# Side-chain replacements in a minibinder to coral GTP-binding protein 8-like

The target is GTP-binding protein 8-like from Scleractinia.

Target sequence: NKFLFQQVAFIGRTSVGKSSLINALLNQKKLVRTSKKPGHTRLVNFFNIGSKMYLVDLPGYGYVAGLGSKRGTEHFVNVAESYLKERAGKELRSVCLLIDGKVGVKKNDLIAFEMMGEFGGPFQVVLTKMDKLPIVRHQMMIEEVYKIKEEFGLNNCFPHIFPVSAKEKTGLSELRYFICLNVGMKNSQNW

Starting binder sequence: MKVEFKKSDSDEELREKIRKVLWEFFKERQEKKEWPTLETLKKHFRKVFEELEKQGVDVSEYKKL

Co-folded model of the target and the binder:
């Protein structure tokens, strides 16, 4: 039973709120199931959306209990490179790079930006936990990310930053609609 | 719209062209420092899909978004 649907992958630092965001995106879907895949892809979780696509949850980077920050990021790079190589130009449509809006861009996030630039496939930045950042600080955080996009020459990074809050459920409808258009999936209500 | 669609486009070609329209929409708004809402995004793509339908492109799956 082969699940060759279109895929949108999620990457981000441990504790960025990746699981919370994925759960919040899925709250309107009752048919989502985690799918197992053979081999080392067991470190990658697939969430089936209406038998049309997968949201793909890659391991978090940065600090991992038992490994520390350096080894945790090395682990992430190994798994992520394998996943990206295997699916580039095939079922992988894009990657959501999650940046914690409360804490901002950290050193390990820069490693993720560099990896995505070298990968060359399309990706977009999602700023999580924006409910925890005072509103007066929102524009400055967004501008910091744009500056990094320019500094790294990231012409494969989508020219929009998606500020979201899983807790407040803000920005989620826009992100869902964007993903649906990107993968060719109908009707965000049935997502 | 800069992206040319054809009735003979495969599903993959259609998806890639829709992604290009997405890029152009957001790039234009970024240059104008406009931050689109869901309503603005839907309104734009409603027009896109209506135009594609007139050209004979099957967009029935997209019009339900």
């Amino acid at each position: 039973n082969k699940f060759l649907f279109q895929q949108v992958a999620f990457i981000g630092r441990t504790s960025v709120g990746k699981s919370s965001l994925i759960n919040a995106l899925l709250n309107q879907k009752k048919l989502v199931r985690t799918s197992k895949k053979p081999g080392h892809t067991r470190l990658v979780n697939f969430f089936n959306i209406g038998s049309k696509m997968y949201l793909v949850d890659l391991p978090g980077y940065g600090y991992v209990a038992g490994l520390g920050s350096k080894r945790g990021t090395e682990h992430f790079v190994n798994v992520a490179e394998s996943y990206l190589k295997e699916r580039a130009g095939k079922e992988l449509r894009s990657v959501c790079l999650l940046i914690d809006g409360k804490v901002g861009v950290k050193k390990n996030d820069l490693i993720a930006f560099e990896m995505m630039g070298e990968f060359g496939g399309p990706f977009q930045v999602v700023l999580t936990k924006m409910d925890k950042l005072p509103i007066v600080r929102h524009q400055m955080m967004i501008e910091e990310v744009y500056k990094i996009k320019e500094e790294f020459g990231l012409n494969n990074c989508f020219p929009h930053i998606f500020p979201v809050s899983a807790k407040e459920k803000t920005g989620l409808s826009e992100l869902r609609y964007f993903i649906c258009l990107n993968v060719g999936m109908k009707n965000s209500q049935n997502w | 719209m800069k992206v040319e669609f054809k009735k003979s486009d495969s599903d993959e070609e259609l998806r890639e062209k829709i992604r290009k329209v997405l890029w152009e929409f957001f790039k234009e708004r970024q240059e104008k420092k406009e931050w689109p809402t869901l309503e603005t995004l839907k309104k734009h793509f409603r027009k896109v899909f209506e135009e594609l339908e007139k050209q004979g492109v099957d967009v029935s799956e997209y019009k339900k978004l």

All structures and changes in binding described here are computed predictions, unconfirmed by measurement.

## The binder's loops and helical contacts

The first variant combines W35E and E61D, and its predicted binding is stronger than that of the starting design. Both positions lie in binder loops. Trp35 rests against target Tyr146, whereas Glu35 only grazes target His160 and Pro163. The shorter Asp61 trades firm contact with target Lys186 for a light touch along Gly184 to Lys186, and binder Leu41 picks up target Glu174. These mostly looser contacts do not readily explain the gain. Both replacements are carried forward in what is now the current lead.

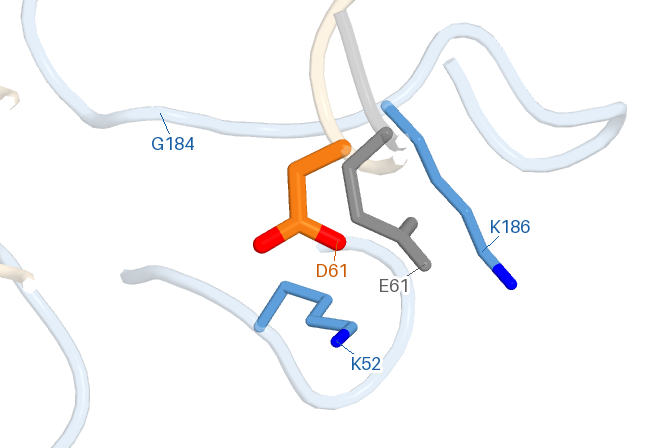
E61D near target Lys52, Gly184 and Lys186, with the old side chain in gray, the new one in orange and target residues in blue. Dashes in these pictures mark polar contacts in a single prediction; the description keeps to bonds found in a majority of the models.

L41M is predicted to improve binding over the current lead. In the binder's second helix, Leu41 lies against target Glu174 and Tyr177. Met41 keeps both and also reaches Phe178, although binder Trp23 loses contact with target Asn156. The longer, flexible methionine probably fits further into this aromatic surface. Met41 joins the current lead.

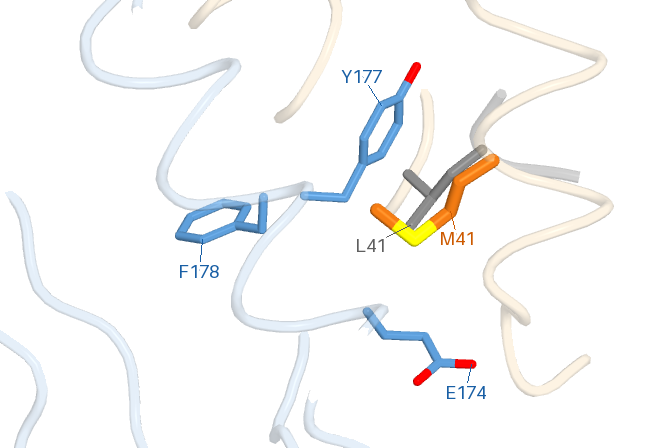
L41M beside target Glu174, Tyr177 and Phe178.

Restoring glutamate with D61E leaves predicted binding about the same. In this comparison Asp61 sits against target Lys186, while the longer Glu61 forms a salt bridge with target Lys52. A charge pair on an exposed loop may gain little over contact with water. Asp61 is retained.

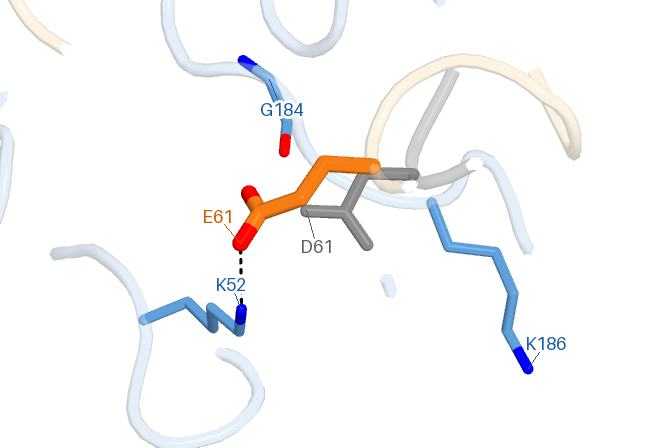
D61E with target Lys52, Gly184 and Lys186.

D11E is expected to make little difference to binding. Neither acid at this position in the binder's first helix holds a steady contact with the target. Binder Trp23 regains target Asn156 without evident benefit, and the current lead stands.

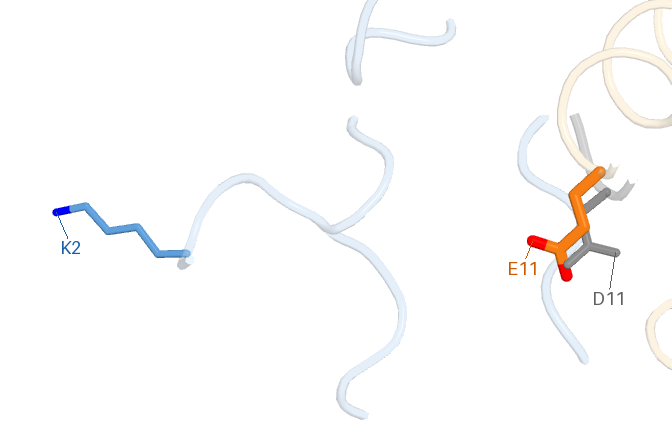
D11E shown with target Lys2.

With E35I and M41F together, predicted binding is again essentially unchanged. Ile35 settles against target His160, which Glu35 only brushes. Phe41 keeps target Tyr177 and Phe178 but exchanges Glu174 for Leu181. Elsewhere in the binder, Leu38 loses target Tyr177 and Trp23 regains Asn156. The two replacements may each be tolerated or may offset one another, and neither is kept.

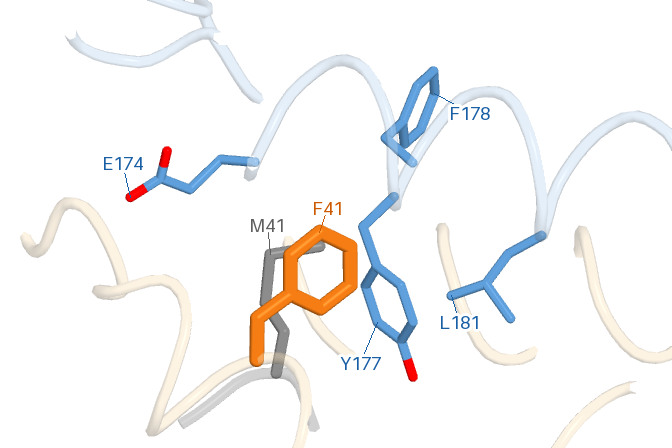
M41F among target Glu174, Tyr177, Phe178 and Leu181.

## The surface around target His160

The pair F26Y and L65P is predicted to impair binding severely. Phe26, in the binder's first helix, contacts target Phe158, His160 and Phe162. Tyr26 swaps Phe162 for Pro159 and hydrogen-bonds to His160. At the binder's C terminus, Leu65 covers target Tyr177, Cys180 and Leu181, but Pro65 merely skims Ser173 and Arg176. The binder shifts, and its Arg19 loses a hydrogen bond to the backbone of target Arg93. Lost hydrophobic contact is a plausible cause, though the two replacements cannot be separated, and both are dropped.

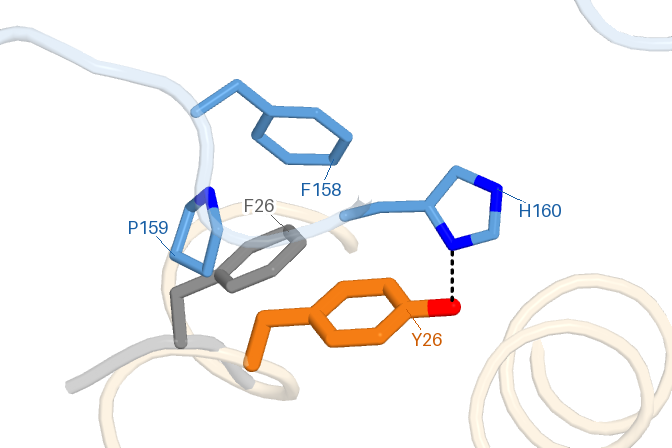
F26Y near target Phe158, Pro159 and His160, with the old binder laid onto the new pose.

When F26Y is paired with R15F, predicted binding is also far weaker than for the current lead. Arg15, in the first helix, contacts target Arg93, Val183 and Gly184, while Phe15 lies against Leu181 and Gly184 to Lys186. Tyr26 touches target Pro159 and His160 but neither Phe158 nor Phe162. Binder Arg19 again loses its backbone hydrogen bond, and binder Tyr62 leaves target Gly184. Removing the like-charge pairing of Arg15 with Arg93 might seem helpful, but any benefit is outweighed. Tyr26 is common to both variants, which makes it suspect without isolating it. The current lead stands.

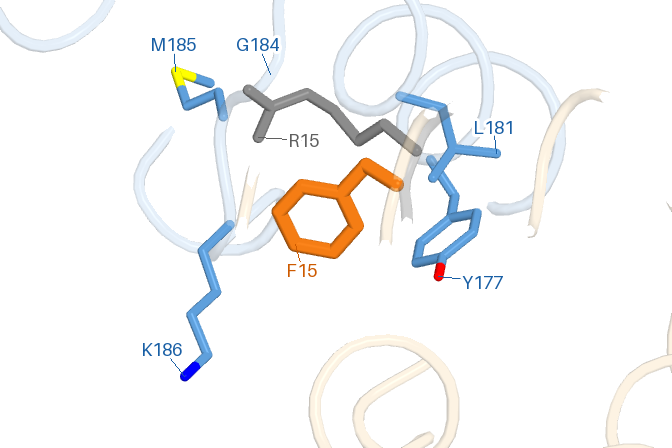
R15F with target Tyr177, Leu181, Gly184, Met185 and Lys186, the old binder laid onto the new pose.

F26H with P36E is expected to hurt binding greatly. The binder adopts a different pose, in which His26 leaves the aromatic patch, hydrogen-bonds to target His138 and contacts Pro163. Binder loop residue Pro36 rests on target His160, whereas Glu36 hydrogen-bonds to Ser173. The new polar bonds appear to be poor compensation for the original nonpolar fit. Neither replacement is kept.

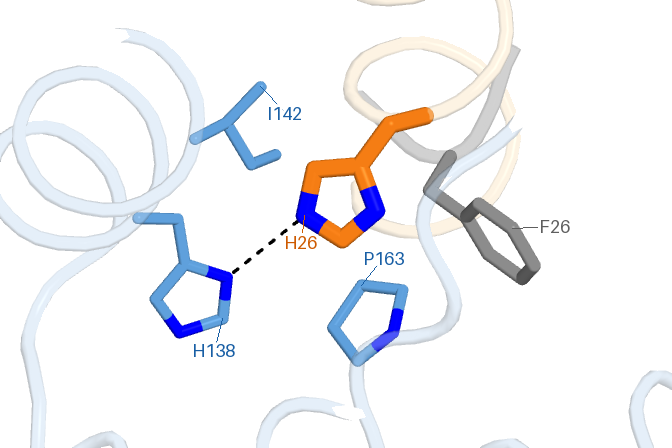
F26H near target His138, Ile142 and Pro163, with the old binder laid onto the new pose.

## The target helix bearing Tyr177 and its surroundings

Predicted binding is weaker with L38F. Near the start of the binder's second helix, leucine and phenylalanine both contact target Ser173, Glu174 and Tyr177, with a backbone hydrogen bond to Glu174. However, binder Lys42 loses Tyr177, while binder Trp23 regains target Asn156. The contacts change little, but the rigid ring may crowd a site sized for leucine. Leu38 stays.

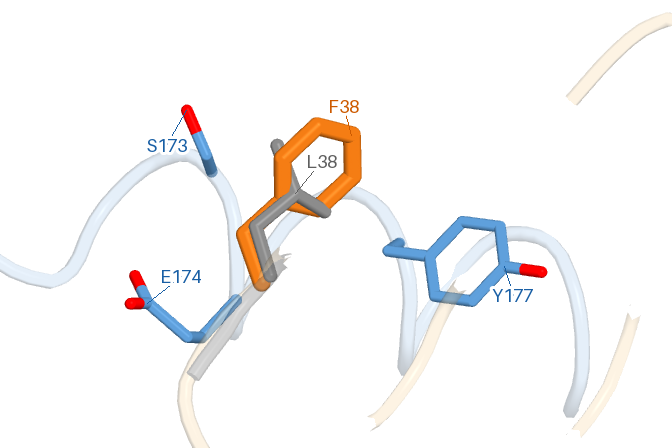
L38F against target Ser173, Glu174 and Tyr177.

L65V alone is predicted to impair binding sharply. The shorter Val65 keeps target Tyr177 and touches Ser173 but gives up Cys180 and Leu181. The binder shifts, so that its Phe26, Pro36 and Leu38 lose target Phe162, His160 and Ser173, respectively. New contacts, including a hydrogen bond from binder Gln30 to target Lys149, do not make up the difference. Together with the proline variant, this suggests that leucine's reach anchors the C terminus. Leu65 is retained.

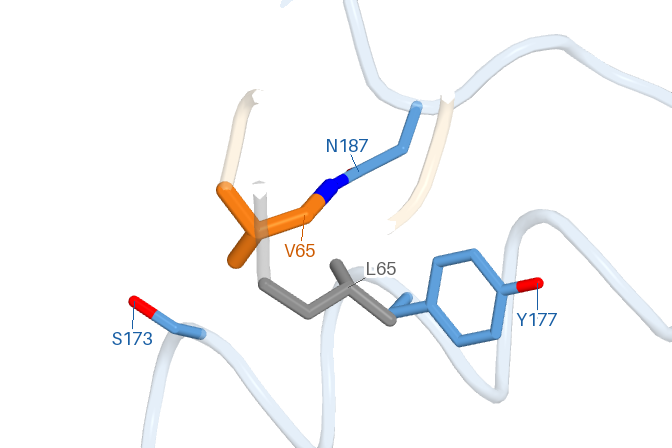
L65V with target Ser173, Tyr177 and Asn187, the old binder laid onto the new pose.

A variant carrying D11Y and W23Y has weaker predicted binding. Tyr11 makes a hydrogen bond to the backbone of target Gly184, where Asp11 has no steady partner. Trp23, in the first helix, spans target Cys157, Phe158 and Pro159, and the smaller Tyr23 loses Cys157. Binder Arg15 trades its packing against target Val183 for hydrogen bonds to that residue's backbone and to Gln6. Reduced coverage at position 23 may matter, but either replacement could be responsible, and both are dropped.

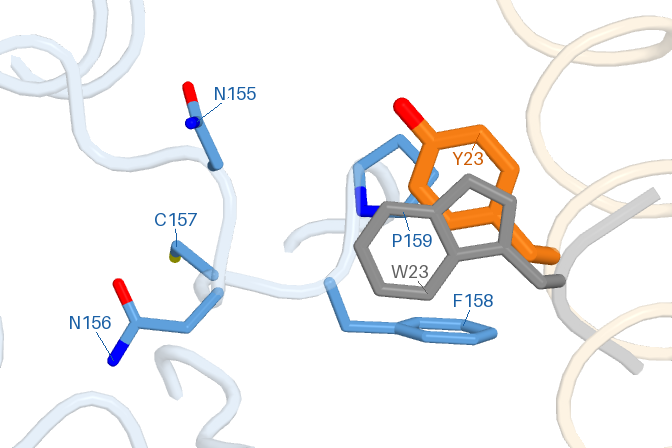
W23Y beside target Asn155, Asn156, Cys157, Phe158 and Pro159.

Combining D11E with L38Y is expected to hurt binding considerably. Glu11 only grazes target Lys186. Tyr38 moves to target Thr170 and Gly171, giving up all of leucine's contacts and the backbone hydrogen bond to Glu174. The binder shifts, and its Arg19 no longer bonds to the backbone of target Arg93. Because D11E alone is neutral, Tyr38 is the likelier cause, consistent with aromatic rings fitting poorly here. The current lead is unchanged.

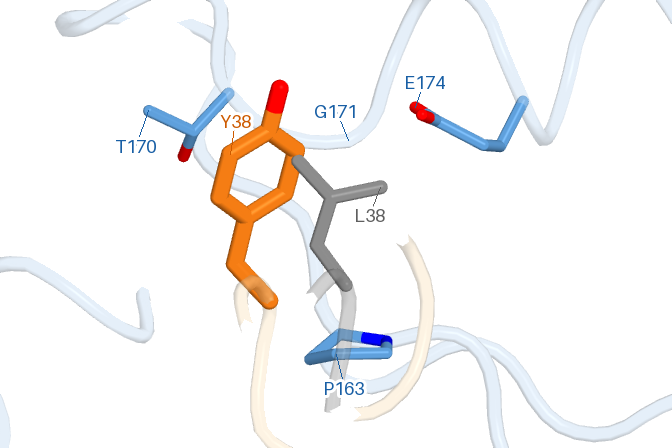
L38Y with target Pro163, Thr170, Gly171 and Glu174, the old binder laid onto the new pose.

## The surfaces near target Pro159 and Lys186

F26L with K27E is predicted to improve binding. Leu26 keeps target His160 and exchanges Phe158 and Phe162 for Pro159 and Phe178. Its neighbor Glu27 rests on target Pro159 just as Lys27 does, despite the reversed charge. Binder Arg19 gains a hydrogen bond to target Asn182, and binder Trp23 regains Asn156. A compact nonpolar residue may let the first helix seat better, although the charge change could also contribute. Both replacements enter the current lead.

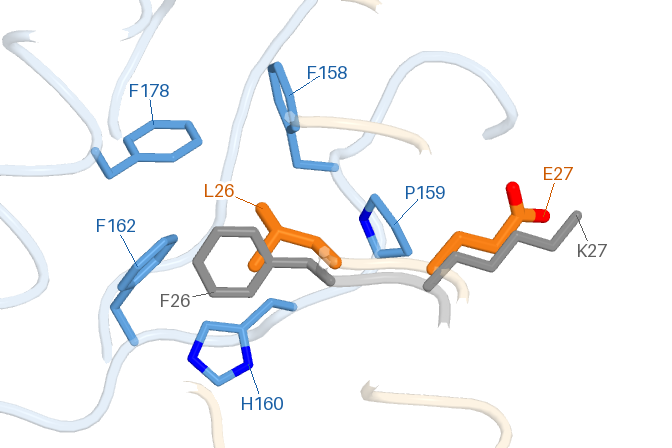
F26L and K27E with target Phe158, Pro159, His160, Phe162 and Phe178.

Q30N together with D61E leaves predicted binding about level with the current lead. Gln30, late in the first helix, contacts target Tyr146 and Pro159. The shorter Asn30 loses Pro159 but adds a hydrogen bond to Tyr146, perhaps an even trade. Glu61 lies more firmly against target Lys186 than Asp61 does, and binder Arg15 loses target Val183. Neither replacement is adopted.

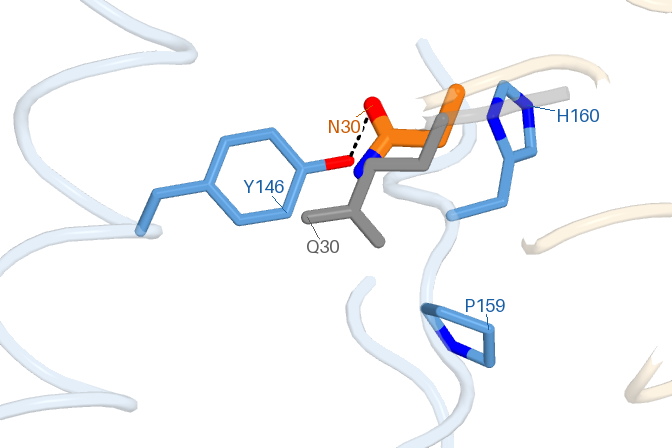
Q30N near target Tyr146, Pro159 and His160.

D61E by itself, now on the Leu26 and Glu27 background, has no appreciable effect on predicted binding. Glu61 again turns a light touch on target Gly184 to Lys186 into contact with Lys186, while binder Arg15 loses Val183. This suggests that either acid serves here and that Q30N is also roughly neutral. Asp61 stays.

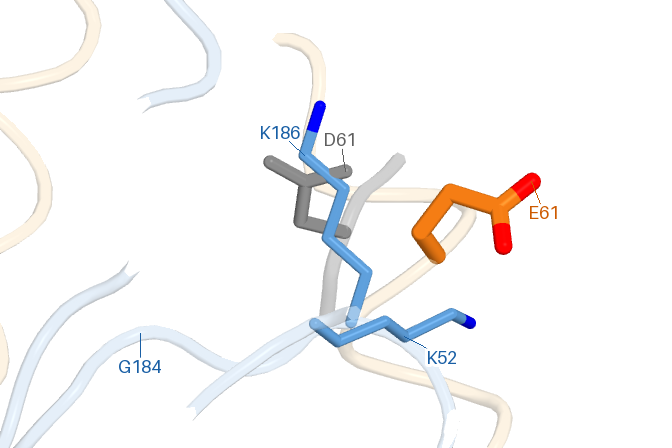
D61E alongside target Lys52, Gly184 and Lys186.

## The resulting complex

The best design carries F26L, K27E, W35E, L41M and E61D. Its predicted binding is far stronger than that of the starting design, and its interface is modelled with confidence.

Final binder sequence: MKVEFKKSDSDEELREKIRKVLWEFLEERQEKKEEPTLETMKKHFRKVFEELEKQGVDVSDYKKL

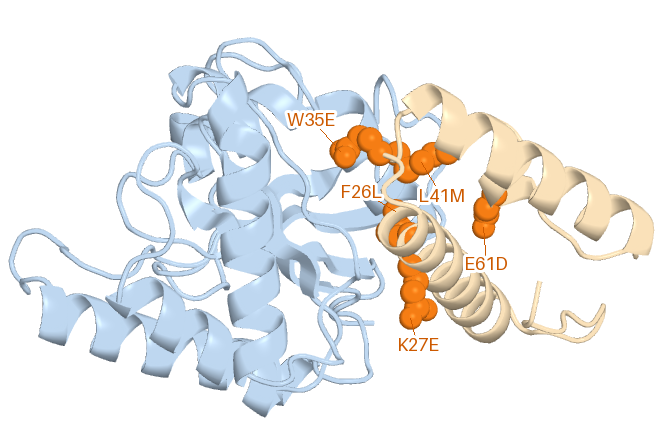
The whole final complex, with the target in pale blue, the binder in pale orange and side chains that differ from the start as orange spheres.

## What the predictions favor for this target

The predictions favor nonpolar coverage of two adjoining target surfaces. On the helix bearing Tyr177, Phe178 and Leu181, the binder is best served by leucine at 38, a flexible methionine at 41 and a full-length leucine at 65. Binder Leu22, Phe45 and Phe49 also cover this helix, though they are never varied. On the target loop from Asn156 to His160, the favored set is Trp23, Leu26 with Glu27, and Pro36, each supported only by paired replacements.

At the polar rim, binder Glu16 forms a salt bridge with target Arg93, and binder Arg19 hydrogen-bonds to the Arg93 backbone and to Asn182. That backbone bond disappears in several of the variants with the weakest predicted binding. Binder positions 11 and 61 accept either acid, and position 30 appears to accept either amide.

The predictions argue against aromatic rings at binder position 38 and shorter side chains at 65. Less certainly, they disfavor polar rings at 26 and the accompanying R15F and P36E, as well as D11Y with W23Y. An added hydrogen bond or salt bridge does not reliably improve predicted binding, particularly when nonpolar packing is lost with it.